Designing a nanobody against CbiX

A leucine at the end of a strand, with a helix on one side and a loop just beyond, marks this site on the cobalamin biosynthesis protein CbiX from Nitrospirales. The binder is a nanobody of 124 residues. Every structure here is computed, and every verdict on binding comes from scoring those models, with nothing measured.

Target sequence, possibly one domain of the protein: MKALVMIAHGSRREEANAEFIALVGQVKTAVGSKCDFVEHCFLEIASPSLAEAIEHMIENGATYISIFPYFLNSGNHVLRDLPEIADRLTRQYPDCTITLLPYFGTFKGIAELISRHIPGNT

Starting nanobody: QVQLVESGGGLVQAGDSLTLSCAASGRTDSIRTVGWFRQHPGKEREFVASIYWDVGQAYYADSVKGRFTISRDDVKNMVYLQMNSLKPEDTAVYYCAASENYVPYRKPELYDYWGQGTQVTVSS

Predicted starting complex, target first:
């Protein structure tokens, strides 16, 4: 079974975490049958952690898990922390394929989306 | 079916630079990750660097950060490893590897295709 887990940094402000969780719900609808599970997690502060979410999905039968980093920039979280966590989980669950997708900031459509929200000269 | 061919290895002095090349051919449209691994005599293959083929997101082993740079030319289906400030401990056979998945970790068993390797020797 195929799973998607979206990961954000996590915030002490619960409303910010709820905004992310709502986005994950919209992504679940948009991906449709591409994934059997679509879940959220947080790197810090809020629950669940990445490890907790992945373990839950494996317990429910996931054999392919894609991690989507909901980050705009390639700081240490994207370049070091997430790969290290993914490496550890792959050693712990060798029968599950765990992939780390490109982070959100690499998506080609972002510049066009920003441009569409700039008022015209009329 | 993907074929990978490495080139650019050789004998150099400590402090020198080399550029390794990896030419990919065949069904390259399915490739998501290209990586470089190296193998010291009597040791297992170890991760050096990787790049996500279509977006250019790169990862490096701590031992090479700041000295090595991975890059790609998606028009020519080439991946390069620029190796600067070479040290004797960089002496190894260097392998190009490719995966059809976005592989975030440095394990060789997760790469589907491998080149035959190119020797890099760094003398002191």
């Amino acid at each position: 079974m195929k799973a998607l887990v979206m990961i954000a940094h996590g915030s002490r402000r619960e409303e910010a975490n709820a905004e992310f969780i709502a986005l994950v719900g919209q992504v679940k609808t948009a991906v449709g049958s591409k994934c059997d599970f679509v879940e959220h997690c947080f790197l810090e502060i809020a629950s669940p952690s990445l490890a907790e979410a992945i373990e839950h999905m494996i317990e429910n039968g996931a054999t392919y898990i894609s991690i989507f980093p909901y980050f705009l920039n390639s700081g240490n979280h994207v370049l070091r922390d997430l790969p290290e966590i993914a490496d550890r989980l792959t050693r712990q669950y060798p029968d599950c394929t765990i992939t780390l997708l490109p982070y959100f900031g690499t998506f080609k459509g972002i510049a066009e989306l920003i441009s569409r929200h700039i008022p015209g000269n009329t | 079916q993907v074929q990978l061919v490495e080139s650019g290895g050789g004998l150099v002095q400590a402090g020198d630079s080399l550029t390794l090349s990896c030419a990919a051919s065949g069904r390259t449209d399915s490739i998501r990750t290209v990586g470089w691994f190296r193998q010291h005599p009597g040791k297992e293959r170890e991760f050096v660097a990787s790049i996500y083929w279509d977006v250019g997101q790169a990862y490096y082993a701590d031992s090479v950060k700041g000295r090595f740079t991975i890059s790609r030319d998606d028009v020519k289906n080439m991946v390069y490893l620029q190796m600067n400030s070479l040290k004797p401990e960089d002496t190894a056979v260097y392998y190009c590897a490719a995966s059809e998945n976005y592989v975030p970790y440095r394990k060789p068993e997760l790469y589907d295709y491998w080149g035959q390797g190119t020797q890099v020797t760094v003398s002191s």

Numbering runs sequentially along each chain, with no antibody scheme. The leucine is target L100, and the nanobody approaches it with two loops, CDR2 and CDR3. Each candidate is made from the running best, initially the starting design, and compared with it.

1. What does P104F do in CDR3? Prediction: the candidate binds worse and is set aside. Binder P104 packs against target L100, whereas the phenylalanine version has no reliable placement on the target. Proline is compact and restricts the backbone, so the larger ring may crowd the site or loosen the loop.

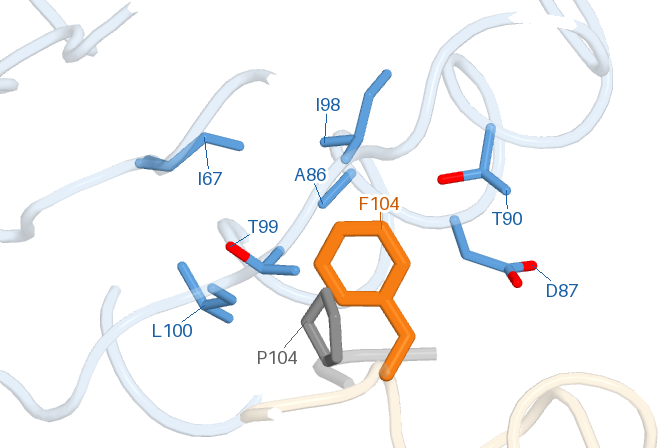
P104F near target I98, T99 and L100, with the old side chain gray, the new one orange and target residues blue. The close-ups each come from a single predicted structure, whose polar contacts are dashed; the description keeps to bonds found in a majority of the models.

2. How does Q57L fare in CDR2? Prediction: affinity is expected to stay about the same, and glutamine remains. Binder Q57 lies against target Y103 and hydrogen-bonds to its backbone. Leucine keeps only the packing, which suggests that the bond adds little or that hydrophobic contact makes up for it.

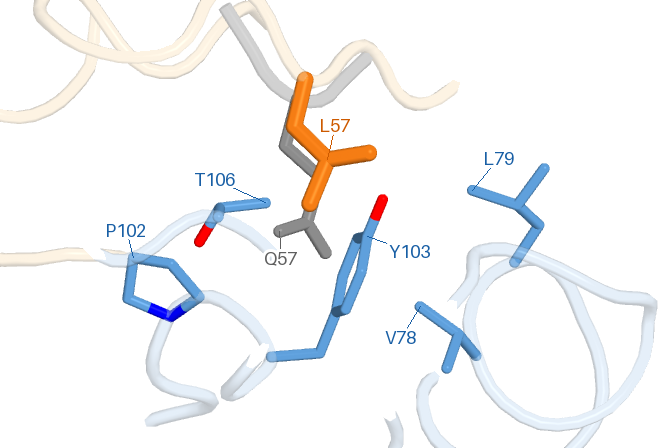
Q57L beside target P102 and Y103.

3. What follows from Y52W + L110K, in CDR2 and CDR3 respectively? Prediction: the pair is inferior by the score and is dropped. Binder Y52 hydrogen-bonds to the backbone of target L100 and rests on target P102, while binder L110 makes no lasting contact. The candidate's pose is uncertain. Losing the tyrosine hydroxyl is a plausible cause, but the two substitutions cannot be judged separately.

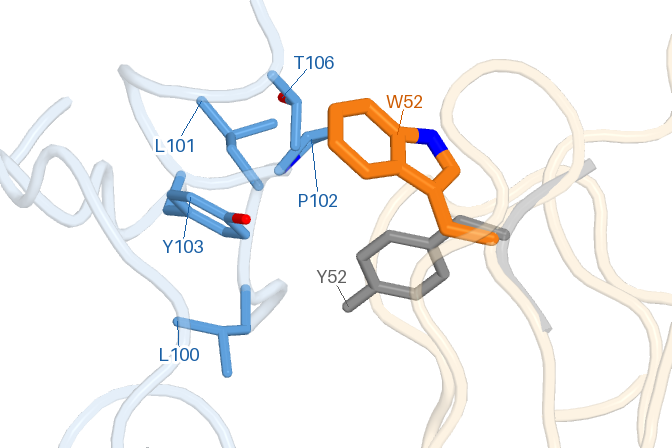
Y52W, overlaid on the earlier pose, near target L100, L101 and P102.

4. What about R106Y + L110V, both in CDR3? Prediction: together they stabilize the complex, giving a new running best. Binder R106 only grazes target D87, and the tyrosine likewise just brushes target E84 and D87. Neither leucine nor valine at binder position 110 holds a contact with the target. These contacts do not explain the gain, and neither substitution can claim it alone.

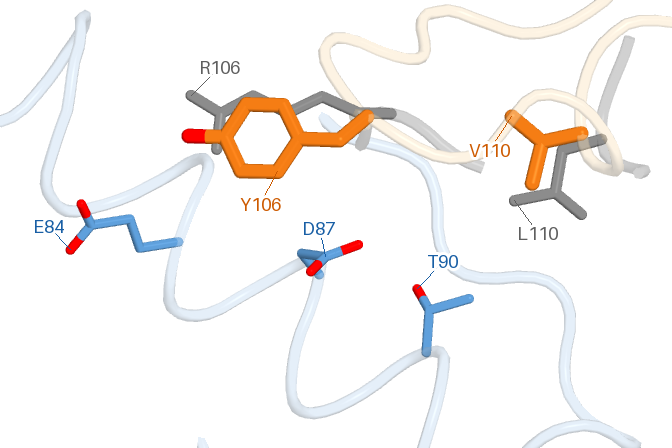
R106Y + L110V, with target E84, D87 and T90.

5. Where does N101S, in CDR3, lead? Prediction: the candidate binds much worse, so asparagine stays. Binder N101 sits against T99 on the target strand, and with serine the model finds no dependable pose. Both side chains are polar, but serine may be too short to maintain that fit.

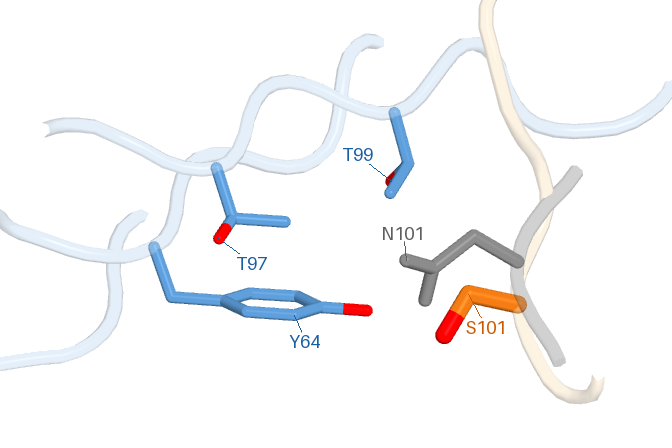
N101S, overlaid on the earlier pose, near target Y64, T97 and T99.

6. What happens with Y102M, next along CDR3? Prediction: a large reduction in affinity is expected, and the substitution is discarded. Binder Y102 forms a backbone-to-backbone hydrogen bond with target L100 and packs on target L101 and P102. Methionine could make the same backbone bond, yet its placement is unresolved. The flat ring probably supplies packing that holds the backbones in register.

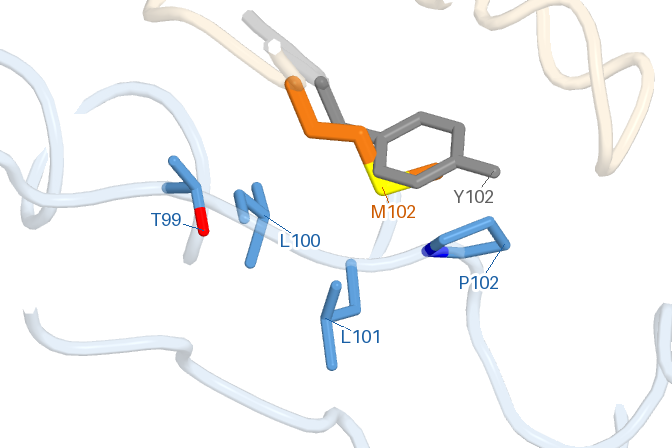
Y102M, overlaid on the earlier pose, beside target T99 through P102.

7. How does Y59R, on the CDR2 side, compare? Prediction: it is far inferior by the score and is not kept. In the running best, binder Y59 covers L79 and P83 in the target's helical region. The arginine candidate cannot be positioned with confidence. A flexible, charged side chain is presumably a poor match for these two nonpolar residues.

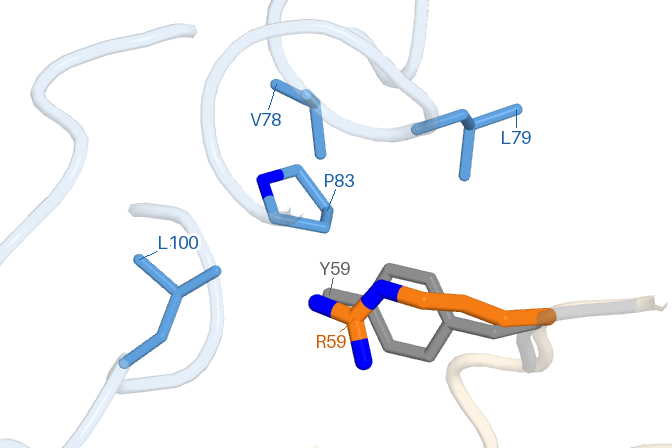
Y59R, overlaid on the earlier pose, near target V78, L79 and P83.

8. What is the effect of Y52F in CDR2? Prediction: it destabilizes the complex, and tyrosine is retained. Phenylalanine keeps a ring that could rest on target P102 but lacks the hydroxyl for bonding to the backbone of target L100. No trustworthy pose emerges. Since the hydroxyl is the only difference, its hydrogen bond appears to matter.

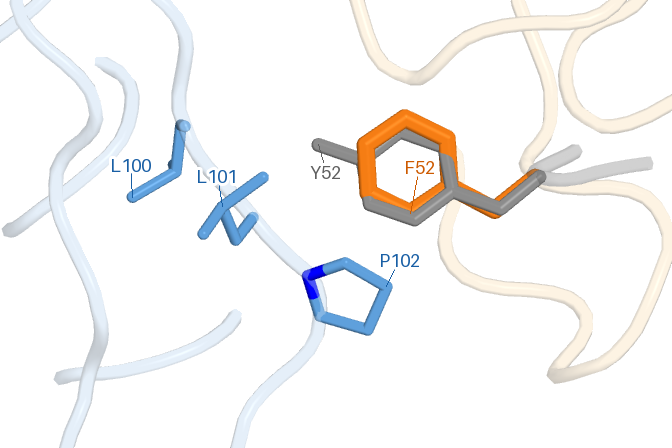
Y52F beside target L100, L101 and P102.

9. What does K107T bring to CDR3? Prediction: it is expected to enhance affinity and joins the running best. Binder K107 lies against target R91, putting two positive charges close together. Threonine removes that pairing and hydrogen-bonds to target D87 through both its backbone and its side chain. The backbone of binder Y106 also gains a bond to that aspartate, while binder Q57 loses its bond to target Y103. Less repulsion and a better hold on the helix probably outweigh the loss.

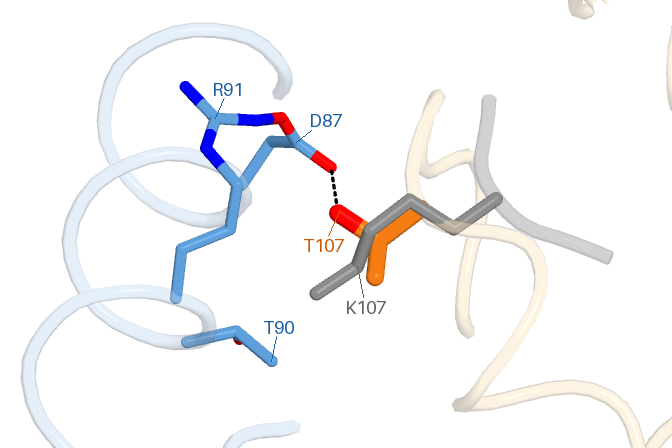
K107T with target D87, T90 and R91.

10. How does the CDR2 substitution Y52L turn out? Prediction: binding is much worse, and the running best stands. Leucine is hydrophobic, but it offers neither a hydroxyl for the backbone of target L100 nor a flat face for target P102. The model settles on no clear arrangement, and hydrophobicity alone seems insufficient here.

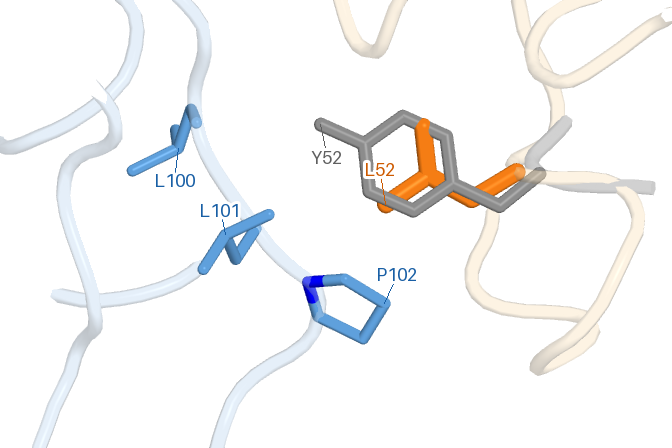
Y52L, overlaid on the earlier pose, near target L100, L101 and P102.

11. What comes of V55W, also in CDR2? Prediction: the complex is strongly destabilized, so valine stays. Binder V55 tucks against P102 and T106 in the target, while the tryptophan candidate has no well-defined pose. A spot that suits a small branched side chain may lack room for a double ring.

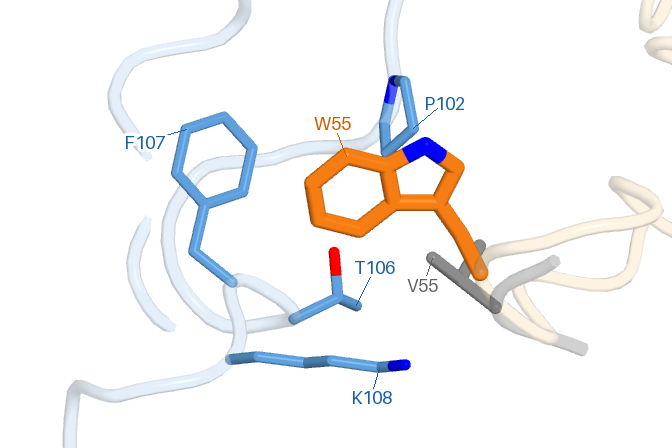
V55W among target P102, T106, F107 and K108.

12. Where does Y52R, in the same loop, rank? Prediction: it is far inferior by the score and is left behind. Arginine can donate hydrogen bonds, but its length and flexibility may keep it from reproducing tyrosine's bond to target L100 while also covering target P102. Its contacts are unknown because the pose is unreliable.

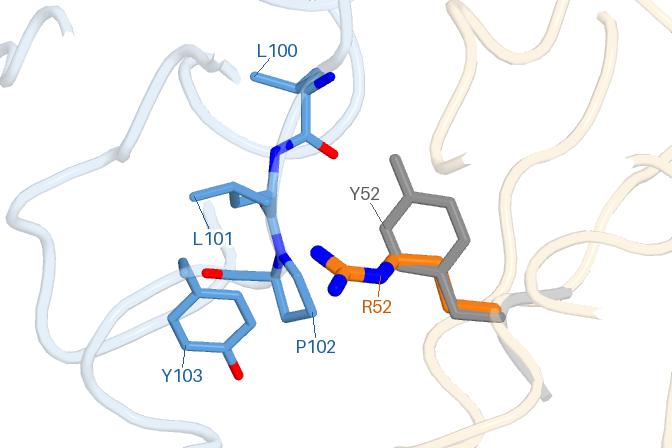
Y52R, overlaid on the earlier pose, near target L100 through Y103.

13. What does Q57W do in CDR2? Prediction: it should sharply reduce affinity, and it is not adopted. By now binder Q57 only packs on target Y103. Tryptophan might in principle stack there, but the model cannot place the candidate reliably. Since leucine was tolerated earlier, bulk is a likelier problem than the loss of the amide.

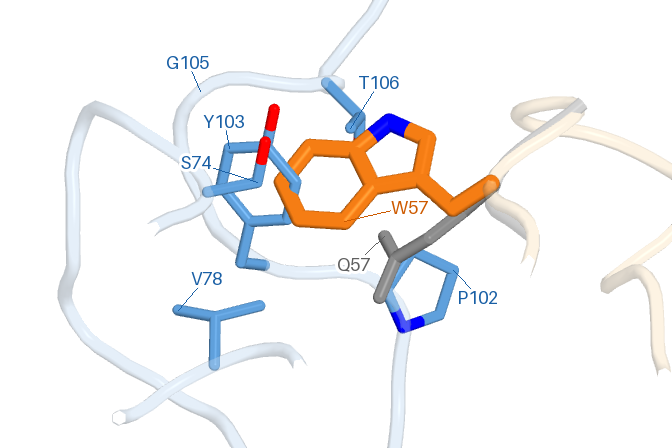
Q57W, overlaid on the earlier pose, near target V78, P102 and Y103.

14. How does P104Y fare in CDR3? Prediction: the candidate binds much worse, and proline remains. Binder P104 now touches both target P83 and L100, bridging helix and strand. As with phenylalanine, the pose becomes uncertain. Both results fit a need for a compact residue here, or for proline's constraint on the loop.

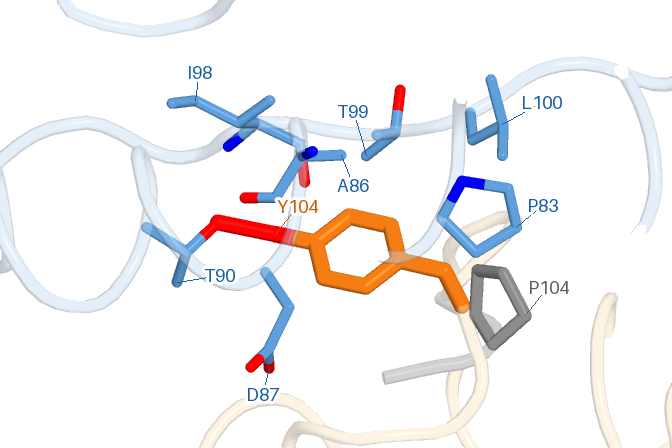
P104Y with target P83, A86, I98 and L100.

15. What is the result of Y52V in CDR2? Prediction: it greatly destabilizes the complex and is passed over. Valine has no group to bond with the backbone of target L100 and little surface for target P102, and no convincing pose results. The aromatic replacements lose less than leucine, arginine and valine, though on different backgrounds, suggesting that ring and hydroxyl both contribute.

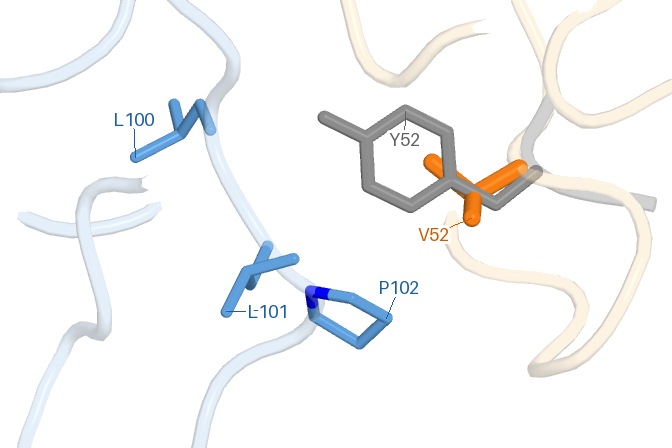
Y52V, overlaid on the earlier pose, beside target L100, L101 and P102.

16. What happens with Y106K in CDR3? Prediction: the candidate binds much better and becomes the running best. Lysine keeps the backbone hydrogen bond to target D87 but gives up tyrosine's packing on it. Nearby, binder Y105 shifts its packing from target I98 to L100, binder T107 comes to rest on target R91, and binder P104 leaves target P83. The loop seems to resettle more favorably. Positive charge may suit the acidic target E84 and D87, but no salt bridge appears and the original arginine was also positive, so charge is at most a partial explanation.

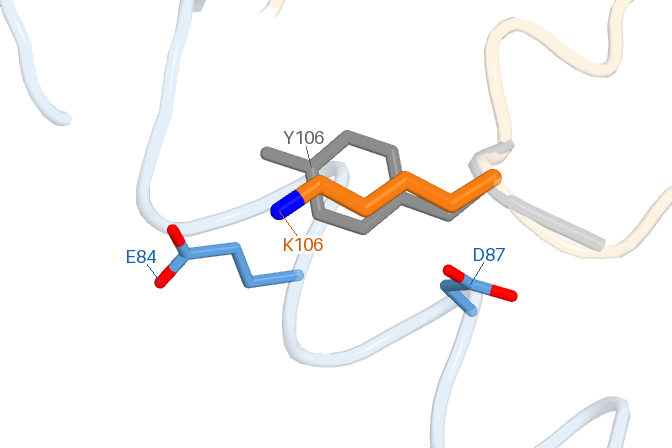
Y106K near target E84 and D87.

17. What does E109S change in CDR3? Prediction: the candidate is about level by the score, and glutamate is kept. Neither side chain makes a persistent contact with the target, which is consistent with the position having little influence.

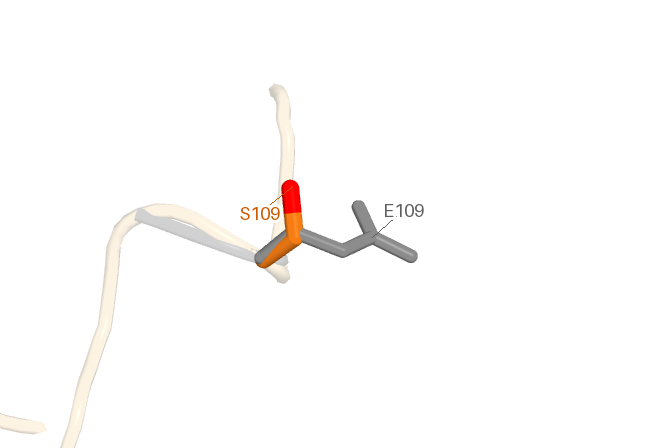
E109S, with no target residue close enough to be drawn.

The best design overall is candidate 16, which differs from the start by R106K + K107T + L110V. It is predicted to bind much better than the starting nanobody, and its interface is modelled with confidence.

Final nanobody: QVQLVESGGGLVQAGDSLTLSCAASGRTDSIRTVGWFRQHPGKEREFVASIYWDVGQAYYADSVKGRFTISRDDVKNMVYLQMNSLKPEDTAVYYCAASENYVPYKTPEVYDYWGQGTQVTVSS

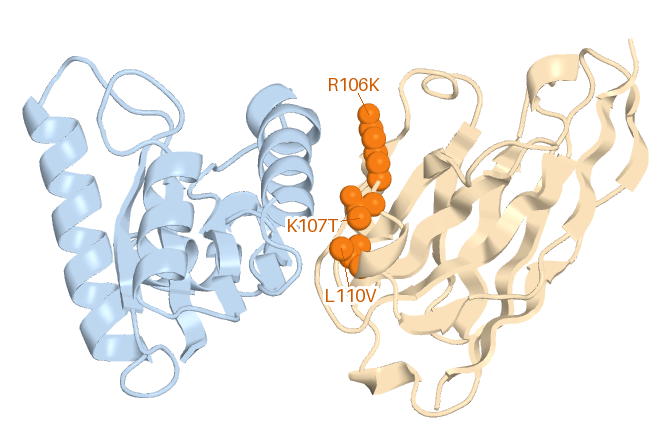
The whole final complex, with the target pale blue, the binder pale orange and the side chains that differ from the start as orange spheres.

The predictions favor a binder that hydrogen-bonds to the target strand's backbone and packs around it. Binder Y52, Y102 and Y105 all bond to the backbone of target L100 in the final model. Tyrosine is preferred at 52 and 102, where the rings meet target P102. Binder Y105 also lies along the helix at target A86, D87 and T90, although no candidate tests it. Binder Y59 suits the nonpolar target L79 and P83, and binder N101 fits against target T99 while bonding to target Y64.

On the charged part of the helix, the models favor a small, neutral hydrogen-bonding side chain at binder 107, where threonine engages target D87 and R91. They prefer lysine to tyrosine at binder 106, whose backbone bonds to target D87. They disfavor large rings at binder 55, 57 and 104, replacing the tyrosines at 52, 59 and 102, shortening binder N101, and setting a positive charge against target R91.